Mutational analysis of an antibody Fv against a bacterial adherence protein

The starting design was an antibody Fv, modelled with loops from both its heavy and light chains resting on a sequence from a Bacilli cell surface adherence protein (collagen-binding domain, LPXTG-motif cell wall anchor). All structures and effects described here were predicted by computation, and none was measured experimentally.

Target: STGDVTLTKTDATTKAALAGAVYELQDATGKVLKMGLTTDTTGQLTVSGLTAGNYQFVETKAPSGYQLNAAPLSFTIKPNQTAVVTVAATDEPVTEPG

Starting design: VH: QVQLQQSGAELVRPGTSVKISCKASGYTITFKIIGWVKQRPGHGLEWIGDIDLKDGTTNYNEKFKGKATLTADTSSSTAYMQLSSLTSEDSAVYFCATRQHASGYWGQGTTLTVSS VL: DIQMTQSSSSFSVSLGDRTTITCKASEDIENMLAWFQQKPGNAPRLLISGASILETGVPSRFSGSGSGKDYTLSITSLQTEDVATYYCQQMYSDLITFGGGTKLEIK

The predicted pose of the binder on its target:
């Protein structure tokens, strides 16, 4: 009756794994369900035990040297979710001040 | 880069109403829920309620139901708070702030003075 | 409603000292806690989210810790610009609530 999700964070161009990106998890109504979710040295974070429904990740802190990309990343946990849901996320490096 | 710009200071008489605006700009629409906060000396910070800029859905602190009315203009990304039946207890600085991103973005504040 | 209690309303501290500010929630808020700094005439500034995540641009002398109901903001090597009022905020419930604030002063 619950499912898991893994977010994988990479450099948008090189595809190198990015540690240190911080996310919050929100439900479909925008309610913040978890905060401080941080990608590890493989560029991944996992949230377990989610009930069926629609969710989104929002980046709240970019890895050092990268621009924040706060666009929500939507995903769904199905009622009979057996496979881990995967979500891909990318950031662009800071190359020039705006 | 989210910016929240509030309308200017208000000096009003008791028993009247006032409407304060908060315009969100400078970003793609990710932070759509705007909250309102009251600050008076001796009372700290109080969350009044919040509004979803995309669909107008509101959530009120029960203490402020009947005092505050939250509306939004989706096309201009502007939230409004109307305060009614003003008394000296309503004199305060009012802030708008995002609810998402841990209340990471705040307006500059609007000072309301209700003079008797 | 979740009540947030900051037990000290003010502290006087010396420059360069370490200080801690505590915040207690009336129920478990699962680290859904933020710390804010506010100077007179300004809006609150987010320092820490998720109990322990330092916001970009905030000096590393600030840190947060805690879990459950009990949370702490720590400031090492206090600087003159750290004179301010500090608030905790929970976002666990639908109604956001703040602690009463703790004012830091330099003696």

Numbering runs sequentially along each chain rather than by an antibody scheme. Binder residues are labelled heavy or light, and all others belong to the target. Initially, heavy CDR-H3 hydrogen-bonded to Glu24, Gln26 and Thr60, while heavy CDR-H1 lay against Gly30, Val58 and Ala70. The light chain covered Val22, Val32, Leu33 and Met35 and made polar contacts with Lys31 and Lys61. Each step was compared with the best design up to that point, termed the reference.

Step 1. Heavy p.Ile33Thr was combined with light p.Leu54Arg and p.Thr56Ser. Heavy Ile33 had rested on Gly30, the backbone of light Leu54 had hydrogen-bonded to Lys61, and light Thr56 had grazed that lysine. Introducing the set brought a large decline in predicted binding. No reliable pose emerged. A smaller, more polar side chain at Gly30 or a positive charge near Lys61 may have contributed.

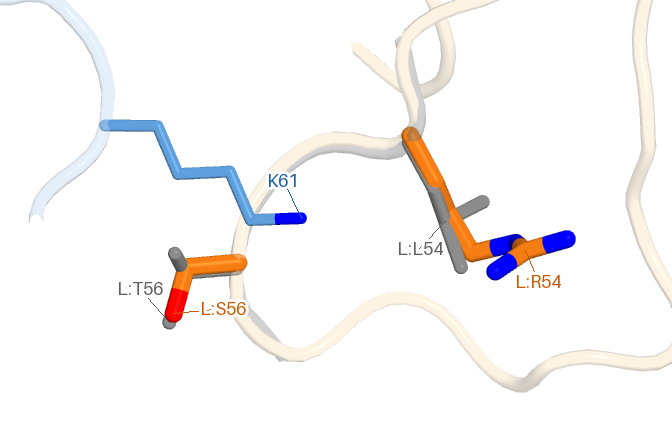
Light p.Thr56Ser and p.Leu54Arg are overlaid on the earlier pose near Lys61, with old side chains gray, new ones orange and target residues blue. These views use one predicted model apiece and draw its polar contacts as dashes; the text follows the consensus of the predictions, so the two can differ.

Step 2. Heavy p.Phe31Leu altered a ring lying against Ala70, and heavy p.Ala102Gly removed a methyl group from a residue that skimmed Glu24 and Met35. With both swapped in, the Fv ended up a much weaker predicted binder. Its placement was uncertain, so neither mutation could be singled out.

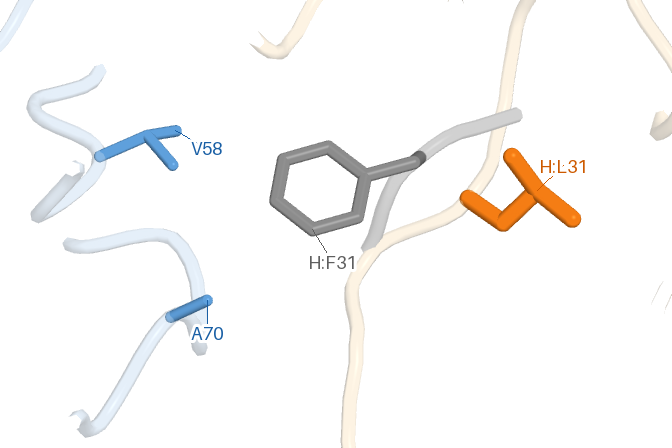
Heavy p.Phe31Leu is overlaid on the earlier pose beside Val58 and Ala70.

Step 3. Light p.Gly50Asn and p.Thr56Ser changed residues in marginal contact with Met35 and Lys61, respectively. Engineered into the reference, they greatly loosened modelled binding. No dependable pose was found. Glycine has no side chain, and there may have been little room for one beside Met35.

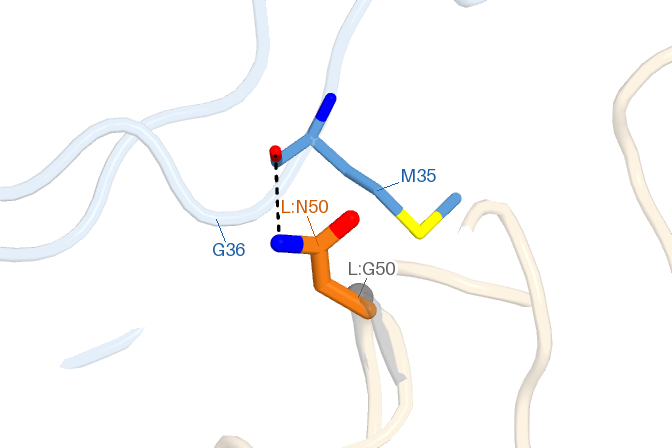
Light p.Gly50Asn is shown with Met35 and Gly36.

Step 4. Heavy p.Phe31Tyr added a hydroxyl to the ring on Ala70, while light p.Asp94Trp replaced the salt-bridge partner of Lys31. In predicted binding, the advantage went decisively to the reference. The variant could not be positioned with confidence. Tryptophan cannot pair with a positive charge as aspartate does, which offered one plausible explanation.

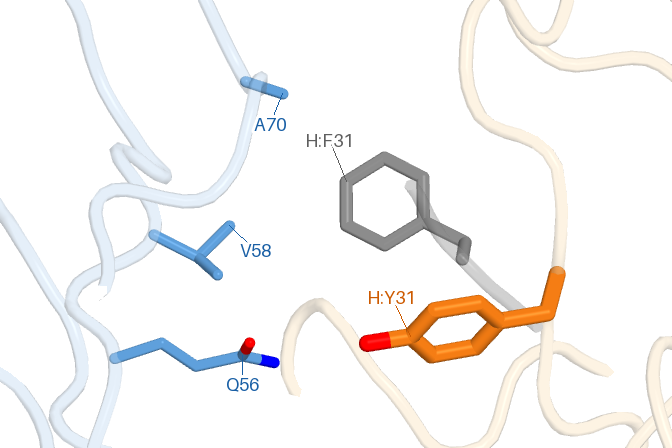
Heavy p.Phe31Tyr is overlaid on the earlier pose near Gln56, Val58 and Ala70.

Step 5. Heavy p.Gln100Met accompanied light p.Thr56Glu and p.Asp94Asn. Heavy Gln100 had lain against and hydrogen-bonded to Gln26, light Thr56 had brushed Lys61, and light Asp94 had paired with Lys31. With these mutations in place, the target was predicted to be engaged far worse. The pose was unresolved, possibly because both an amide suited to Gln26 and the charge facing Lys31 had gone.

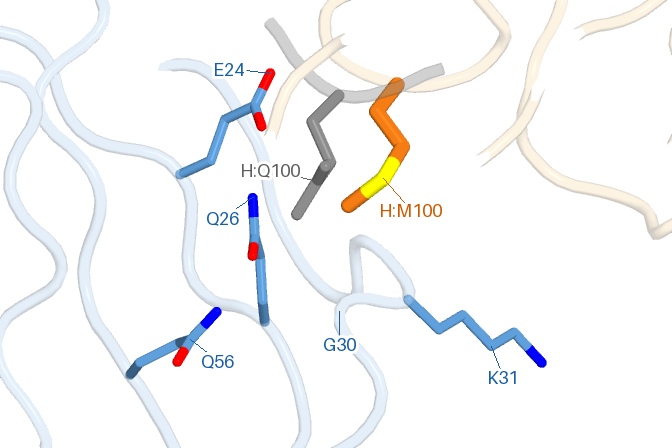
Heavy p.Gln100Met is shown among Glu24, Gln26, Gly30, Lys31 and Gln56.

Step 6. Heavy p.His101Thr was made with light p.Leu33Val and p.Leu54Ile. Heavy His101 had lain on Thr60, bonding to that residue's backbone and, through its own backbone, to Glu24. Light Leu33 had just reached Met35, and the light Leu54 backbone had bonded to Lys61. Together the mutations severely impaired computed binding and left no credible pose. Threonine was perhaps too short to reproduce the histidine ring's contacts.

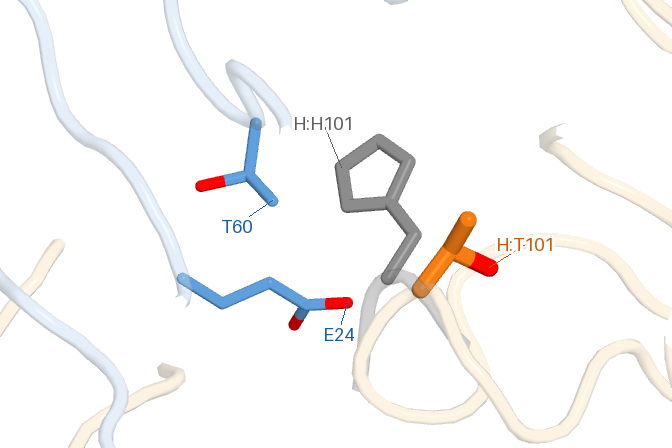
Heavy p.His101Thr is overlaid on the earlier pose with Glu24 and Thr60.

Step 7. Light p.Leu33Pro, p.Leu54Arg and p.Tyr92Ile replaced, in order, a faint contact with Met35, the residue bonded to Lys61, and a residue without a stable target contact. Their introduction produced a steep fall in predicted binding. No trustworthy pose resulted. Proline might have distorted the light CDR-L1 backbone, although the arginine from step 1 was also present.

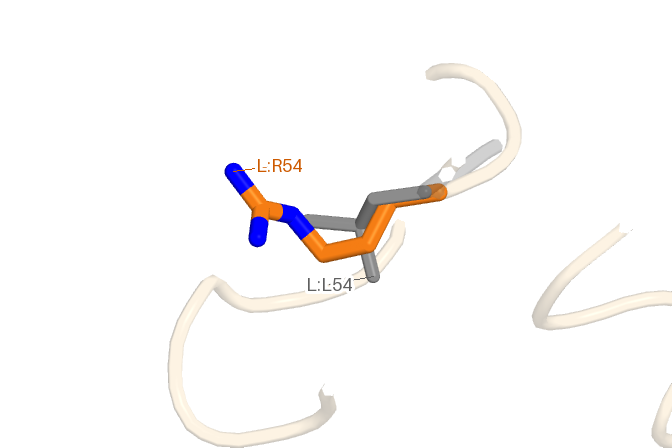
Light p.Leu54Arg is overlaid on the earlier pose, with no target residue close enough to draw.

Step 8. Heavy p.Lys54Gly and p.Asp55Thr altered CDR-H2 residues lacking persistent contacts, and heavy p.Ala102Gly again changed the alanine near Glu24 and Met35. Swapping these in gave a stronger predicted binder, which became the reference. The backbone of heavy Gly102 now hydrogen-bonded to Glu24, while both CDR-H2 positions remained uninvolved. Losing the methyl group may have let the loop approach the carboxylate. However, the same glycine had been part of the unfavorable pair in step 2, so its effect could not be separated from its companions.

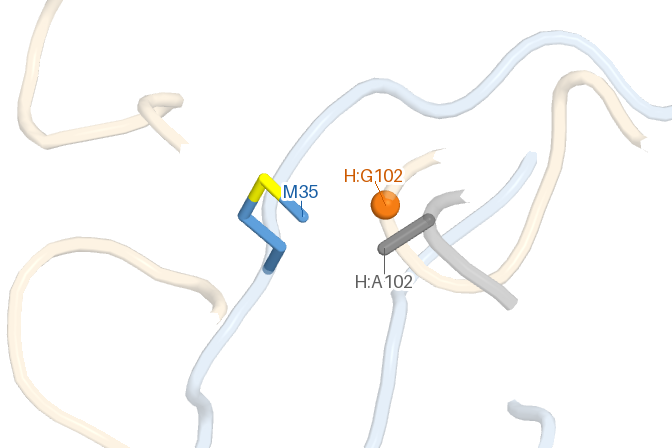
Heavy p.Ala102Gly is shown beside Met35.

Step 9. Light p.Glu30Met changed a residue that grazed Lys34, and light p.Asn31Ser one with no consistent contact. Built into the reference, the pair sharply loosened predicted binding, and the Fv had no well-defined placement. Attraction between the glutamate and Lys34 may have mattered, but so slight a contact did not readily explain the loss.

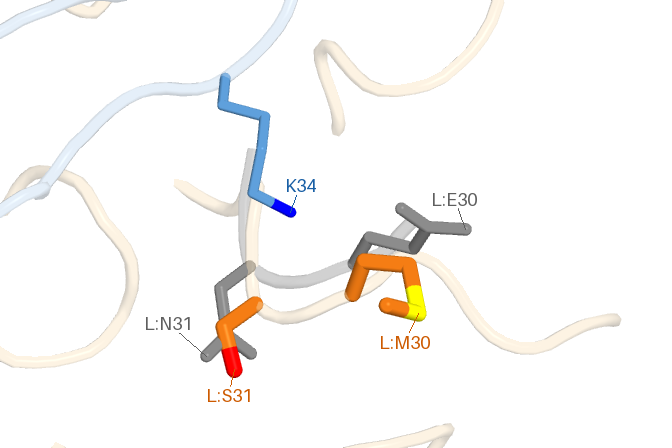
Light p.Glu30Met and p.Asn31Ser are shown near Lys34.

Step 10. Heavy p.Gln100Lys and p.His101Ser were paired. In this reference, heavy Gln100 lay against Gln26 and Val32 and bonded to the Gly30 backbone, while heavy His101 contacted Thr60 and made a backbone bond to Glu24. The computed binding comparison strongly favored the reference. Heavy Lys100 bonded to Gln26 and touched Gly30, and heavy Ser101 kept the Glu24 bond but not the Thr60 contact. Heavy Ile33 also left Gly30, and heavy Gly102 lost its bond to Glu24, suggesting a disturbance beyond the mutated residues.

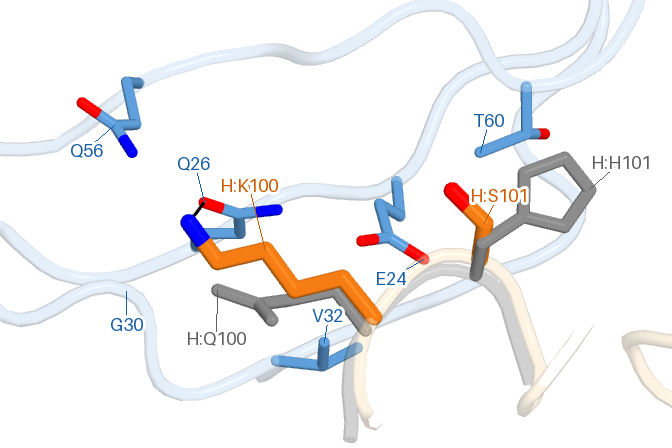
Heavy p.Gln100Lys and p.His101Ser are shown with Glu24, Gln26, Gly30, Val32, Gln56 and Thr60.

Step 11. Heavy p.Phe31His was joined by light p.Met32Leu and p.Leu54Ile. Heavy Phe31 by now had no lasting contact, light Met32 stretched across Val32, Leu33, Lys34 and Met35, and the light Leu54 backbone bonded to Lys61. With these mutations, modelled engagement was worse than in the reference. Heavy His31 made no stable contact, and light Ile54 retained the backbone bond. Light Leu32 no longer reached Val32, and the bond from heavy Gly102 to Glu24 disappeared. Methionine's longer, flexible side chain may have spanned this largely nonpolar stretch better.

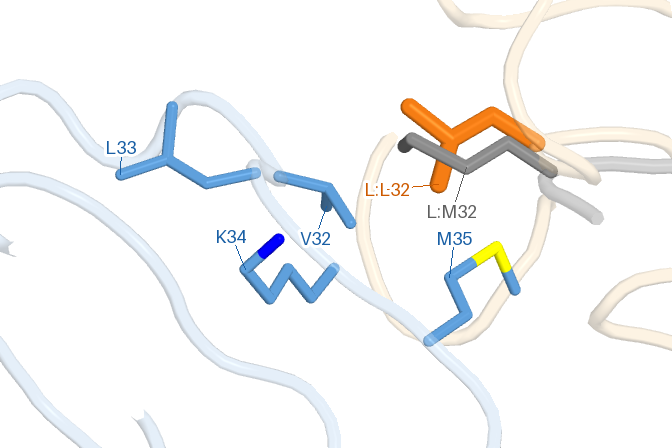
Light p.Met32Leu is shown against Val32, Leu33, Lys34 and Met35.

Step 12. Heavy p.Tyr27Val shortened a residue then resting on Ala70, and light p.Thr56Ile changed one at the fringe of Lys61. When introduced together, they had essentially no effect on predicted binding, and the reference was retained. Heavy Val27 lost the Ala70 contact, whereas light Ile56 settled against Lys61, presumably along its hydrocarbon portion. Either the changes offset each other or neither mattered much.

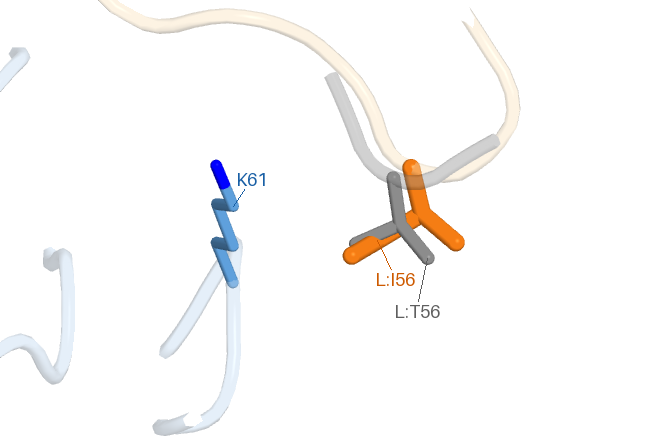
Light p.Thr56Ile is shown beside Lys61.

Step 13. Heavy p.Arg99Gln and p.Gln100Ile were combined with light p.Ile53Thr. Heavy Arg99 had skimmed Val32, heavy Gln100 had contacted Gln26, Gly30 and Val32, and light Ile53 had covered Val22. Introducing them caused a large drop in expected binding, with no convincing pose. Isoleucine could not supply the glutamine's side-chain hydrogen bonding, and threonine probably suited the nonpolar Val22 less well.

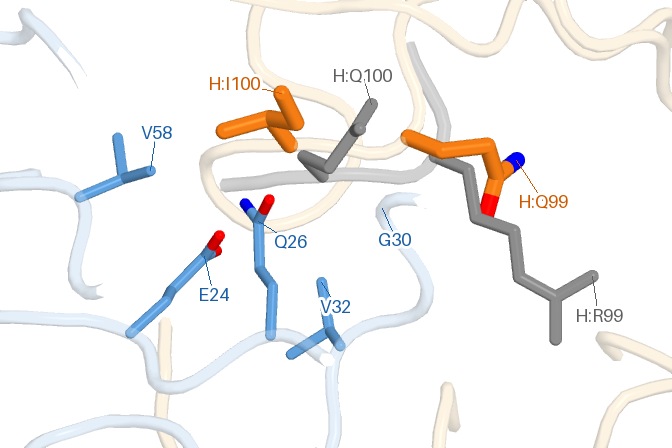
Heavy p.Gln100Ile and p.Arg99Gln are shown near Glu24, Gln26, Gly30, Val32 and Val58.

Step 14. Heavy p.Tyr27Pro replaced the tyrosine on Ala70, and heavy p.Asp52Asn neutralized a residue that only brushed Thr29. With these swapped in, the Fv was predicted to bind more strongly and became the reference. Heavy Pro27 had no steady contact, but heavy Asn52 hydrogen-bonded to the Thr29 backbone. Unlike aspartate, asparagine can donate a hydrogen bond to a backbone carbonyl. This may have explained the gain, although an effect of proline on loop shape remained possible.

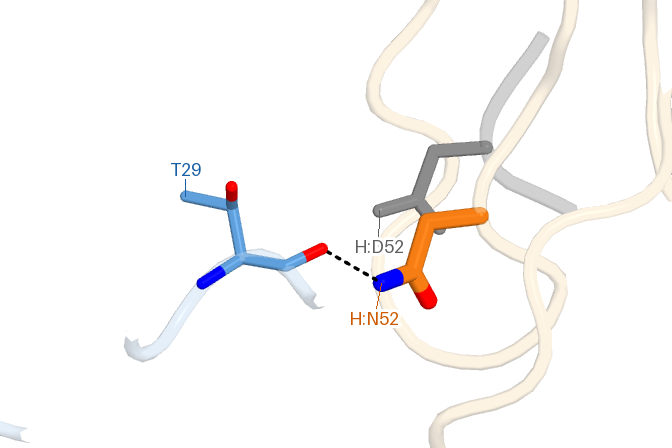
Heavy p.Asp52Asn is shown with Thr29.

Step 15. Heavy p.Gln100Phe was made with light p.Thr56Asp and p.Asp94Trp. The old residues had, respectively, rested on Val32, grazed Lys61 and formed the salt bridge with Lys31. Engineered into the reference, the set greatly weakened computed binding. The pose shifted, with heavy Phe100 lying on Glu24, Val58 and Thr60. Light Asp56 and light Trp94 made only glancing contact with the lysines, heavy His101 lost its bond to Thr60, and heavy Gly102 its bond to Glu24. The bulky ring, the missing salt bridge or both may have displaced the Fv.

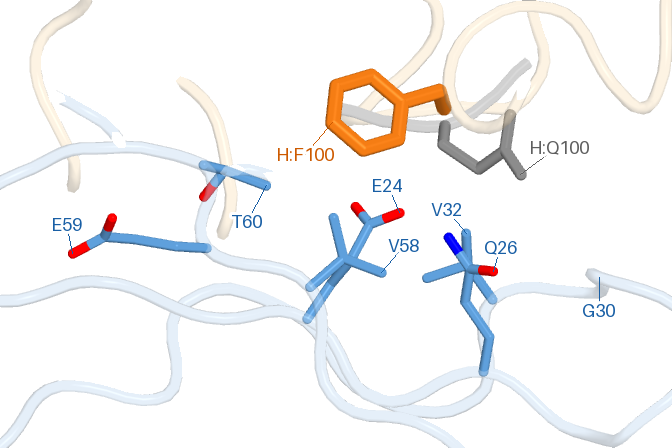
Heavy p.Gln100Phe is shown among Glu24, Gln26, Gly30, Val32, Val58, Glu59 and Thr60.

Step 16. Heavy p.Tyr105Arg altered a residue with no sustained contact, and light p.Gly50Glu enlarged the glycine beside Met35. On predicted binding, the reference led by a wide margin. The variant had no secure pose. As in step 3, crowding near Met35 was plausible, but the light Gly50 mutation was not tested alone.

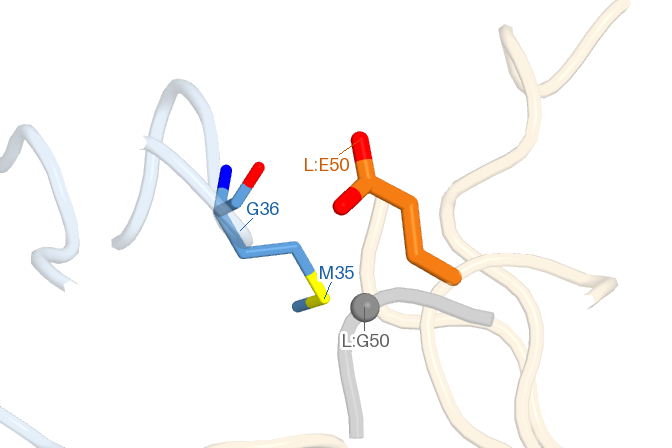
Light p.Gly50Glu is shown with Met35 and Gly36.

Step 17. Heavy p.Gln100Lys and p.His101Ala were combined with light p.Met91Ser. Heavy Gln100 had touched Val32, heavy His101 had engaged Glu24 and Thr60, and light Met91 had lain on Met35. With all three in place, the target was predicted to be held far less well. No pose could be assigned reliably. Alanine and serine probably left too little side chain to cover Thr60 and Met35.

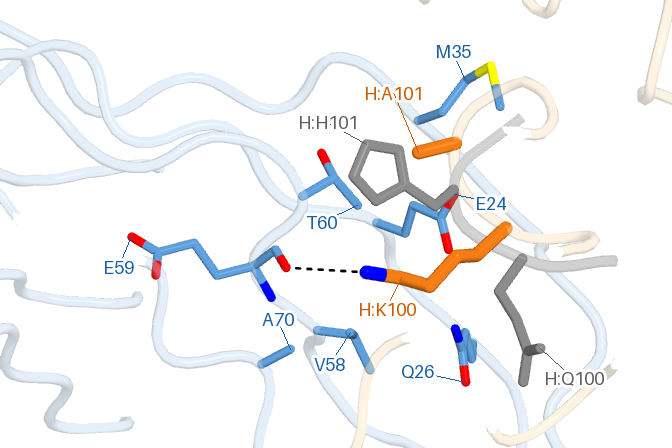
Heavy p.Gln100Lys and p.His101Ala are shown with Glu24, Gln26, Met35, Val58, Glu59, Thr60 and Ala70.

Step 18. Heavy p.Lys32Phe changed a residue without a regular contact, and heavy p.Ile33Gln the one lying on Gly30. When introduced into the reference, they impaired modelled binding. Heavy Phe32 gained no stable contact, and heavy Gln33 merely skimmed Thr29, Gly30 and Lys31. A branched, nonpolar side chain seemed to fit the flat surface at the target's glycine better than a flexible polar one.

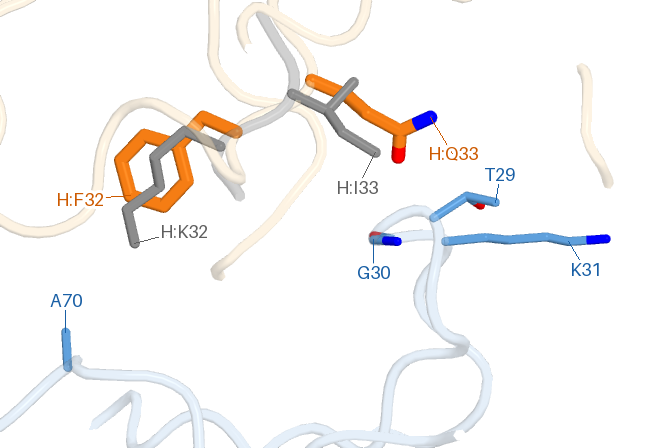
Heavy p.Ile33Gln and p.Lys32Phe are shown near Thr29, Gly30, Lys31 and Ala70.

The best design overall came from step 14. It carried heavy p.Lys54Gly, p.Asp55Thr and p.Ala102Gly from step 8, plus heavy p.Tyr27Pro and p.Asp52Asn, with the light chain unchanged. It was predicted to bind far better than the start, although its interface was modelled with only moderate confidence.

Final design: VH: QVQLQQSGAELVRPGTSVKISCKASGPTITFKIIGWVKQRPGHGLEWIGDINLGTGTTNYNEKFKGKATLTADTSSSTAYMQLSSLTSEDSAVYFCATRQHGSGYWGQGTTLTVSS VL: DIQMTQSSSSFSVSLGDRTTITCKASEDIENMLAWFQQKPGNAPRLLISGASILETGVPSRFSGSGSGKDYTLSITSLQTEDVATYYCQQMYSDLITFGGGTKLEIK

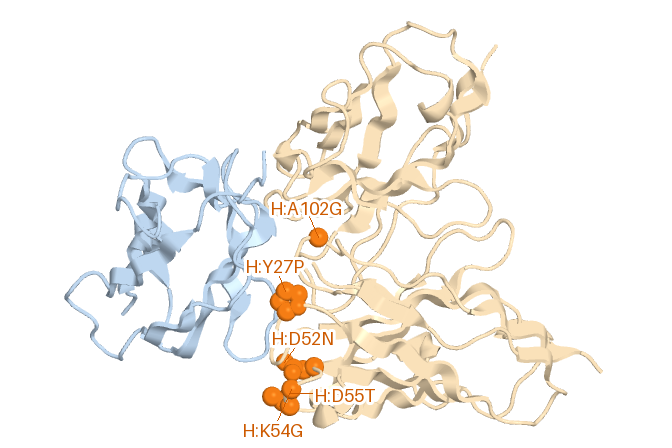
The whole final complex is shown with the target pale blue, the binder pale orange and side chains differing from the start as orange spheres.

Because mutations were always made in groups, individual preferences remained inferences. On the target's strands, the predictions favored heavy His101 against Thr60, the backbones of heavy His101 and Gly102 bonded to Glu24, and nonpolar light Ile53 on Val22. At the loop running from Thr29 to Gly36, they favored a neutral amide at heavy 52 for the Thr29 backbone, isoleucine at heavy 33 over Gly30, glutamine at heavy 100 against Val32, and an acid at light 94 for Lys31. Methionines at light 32 and 91 covered the nonpolar surface around Met35. Light Leu54 held Lys61 through its backbone, whereas the contact of heavy Tyr27 with Ala70 appeared dispensable. The predictions disfavored combinations that replaced heavy Gln100, shrank heavy His101, made heavy 33 polar, added a side chain at light 50, placed arginine at light 54, or removed the negative charge at light 30 or 94.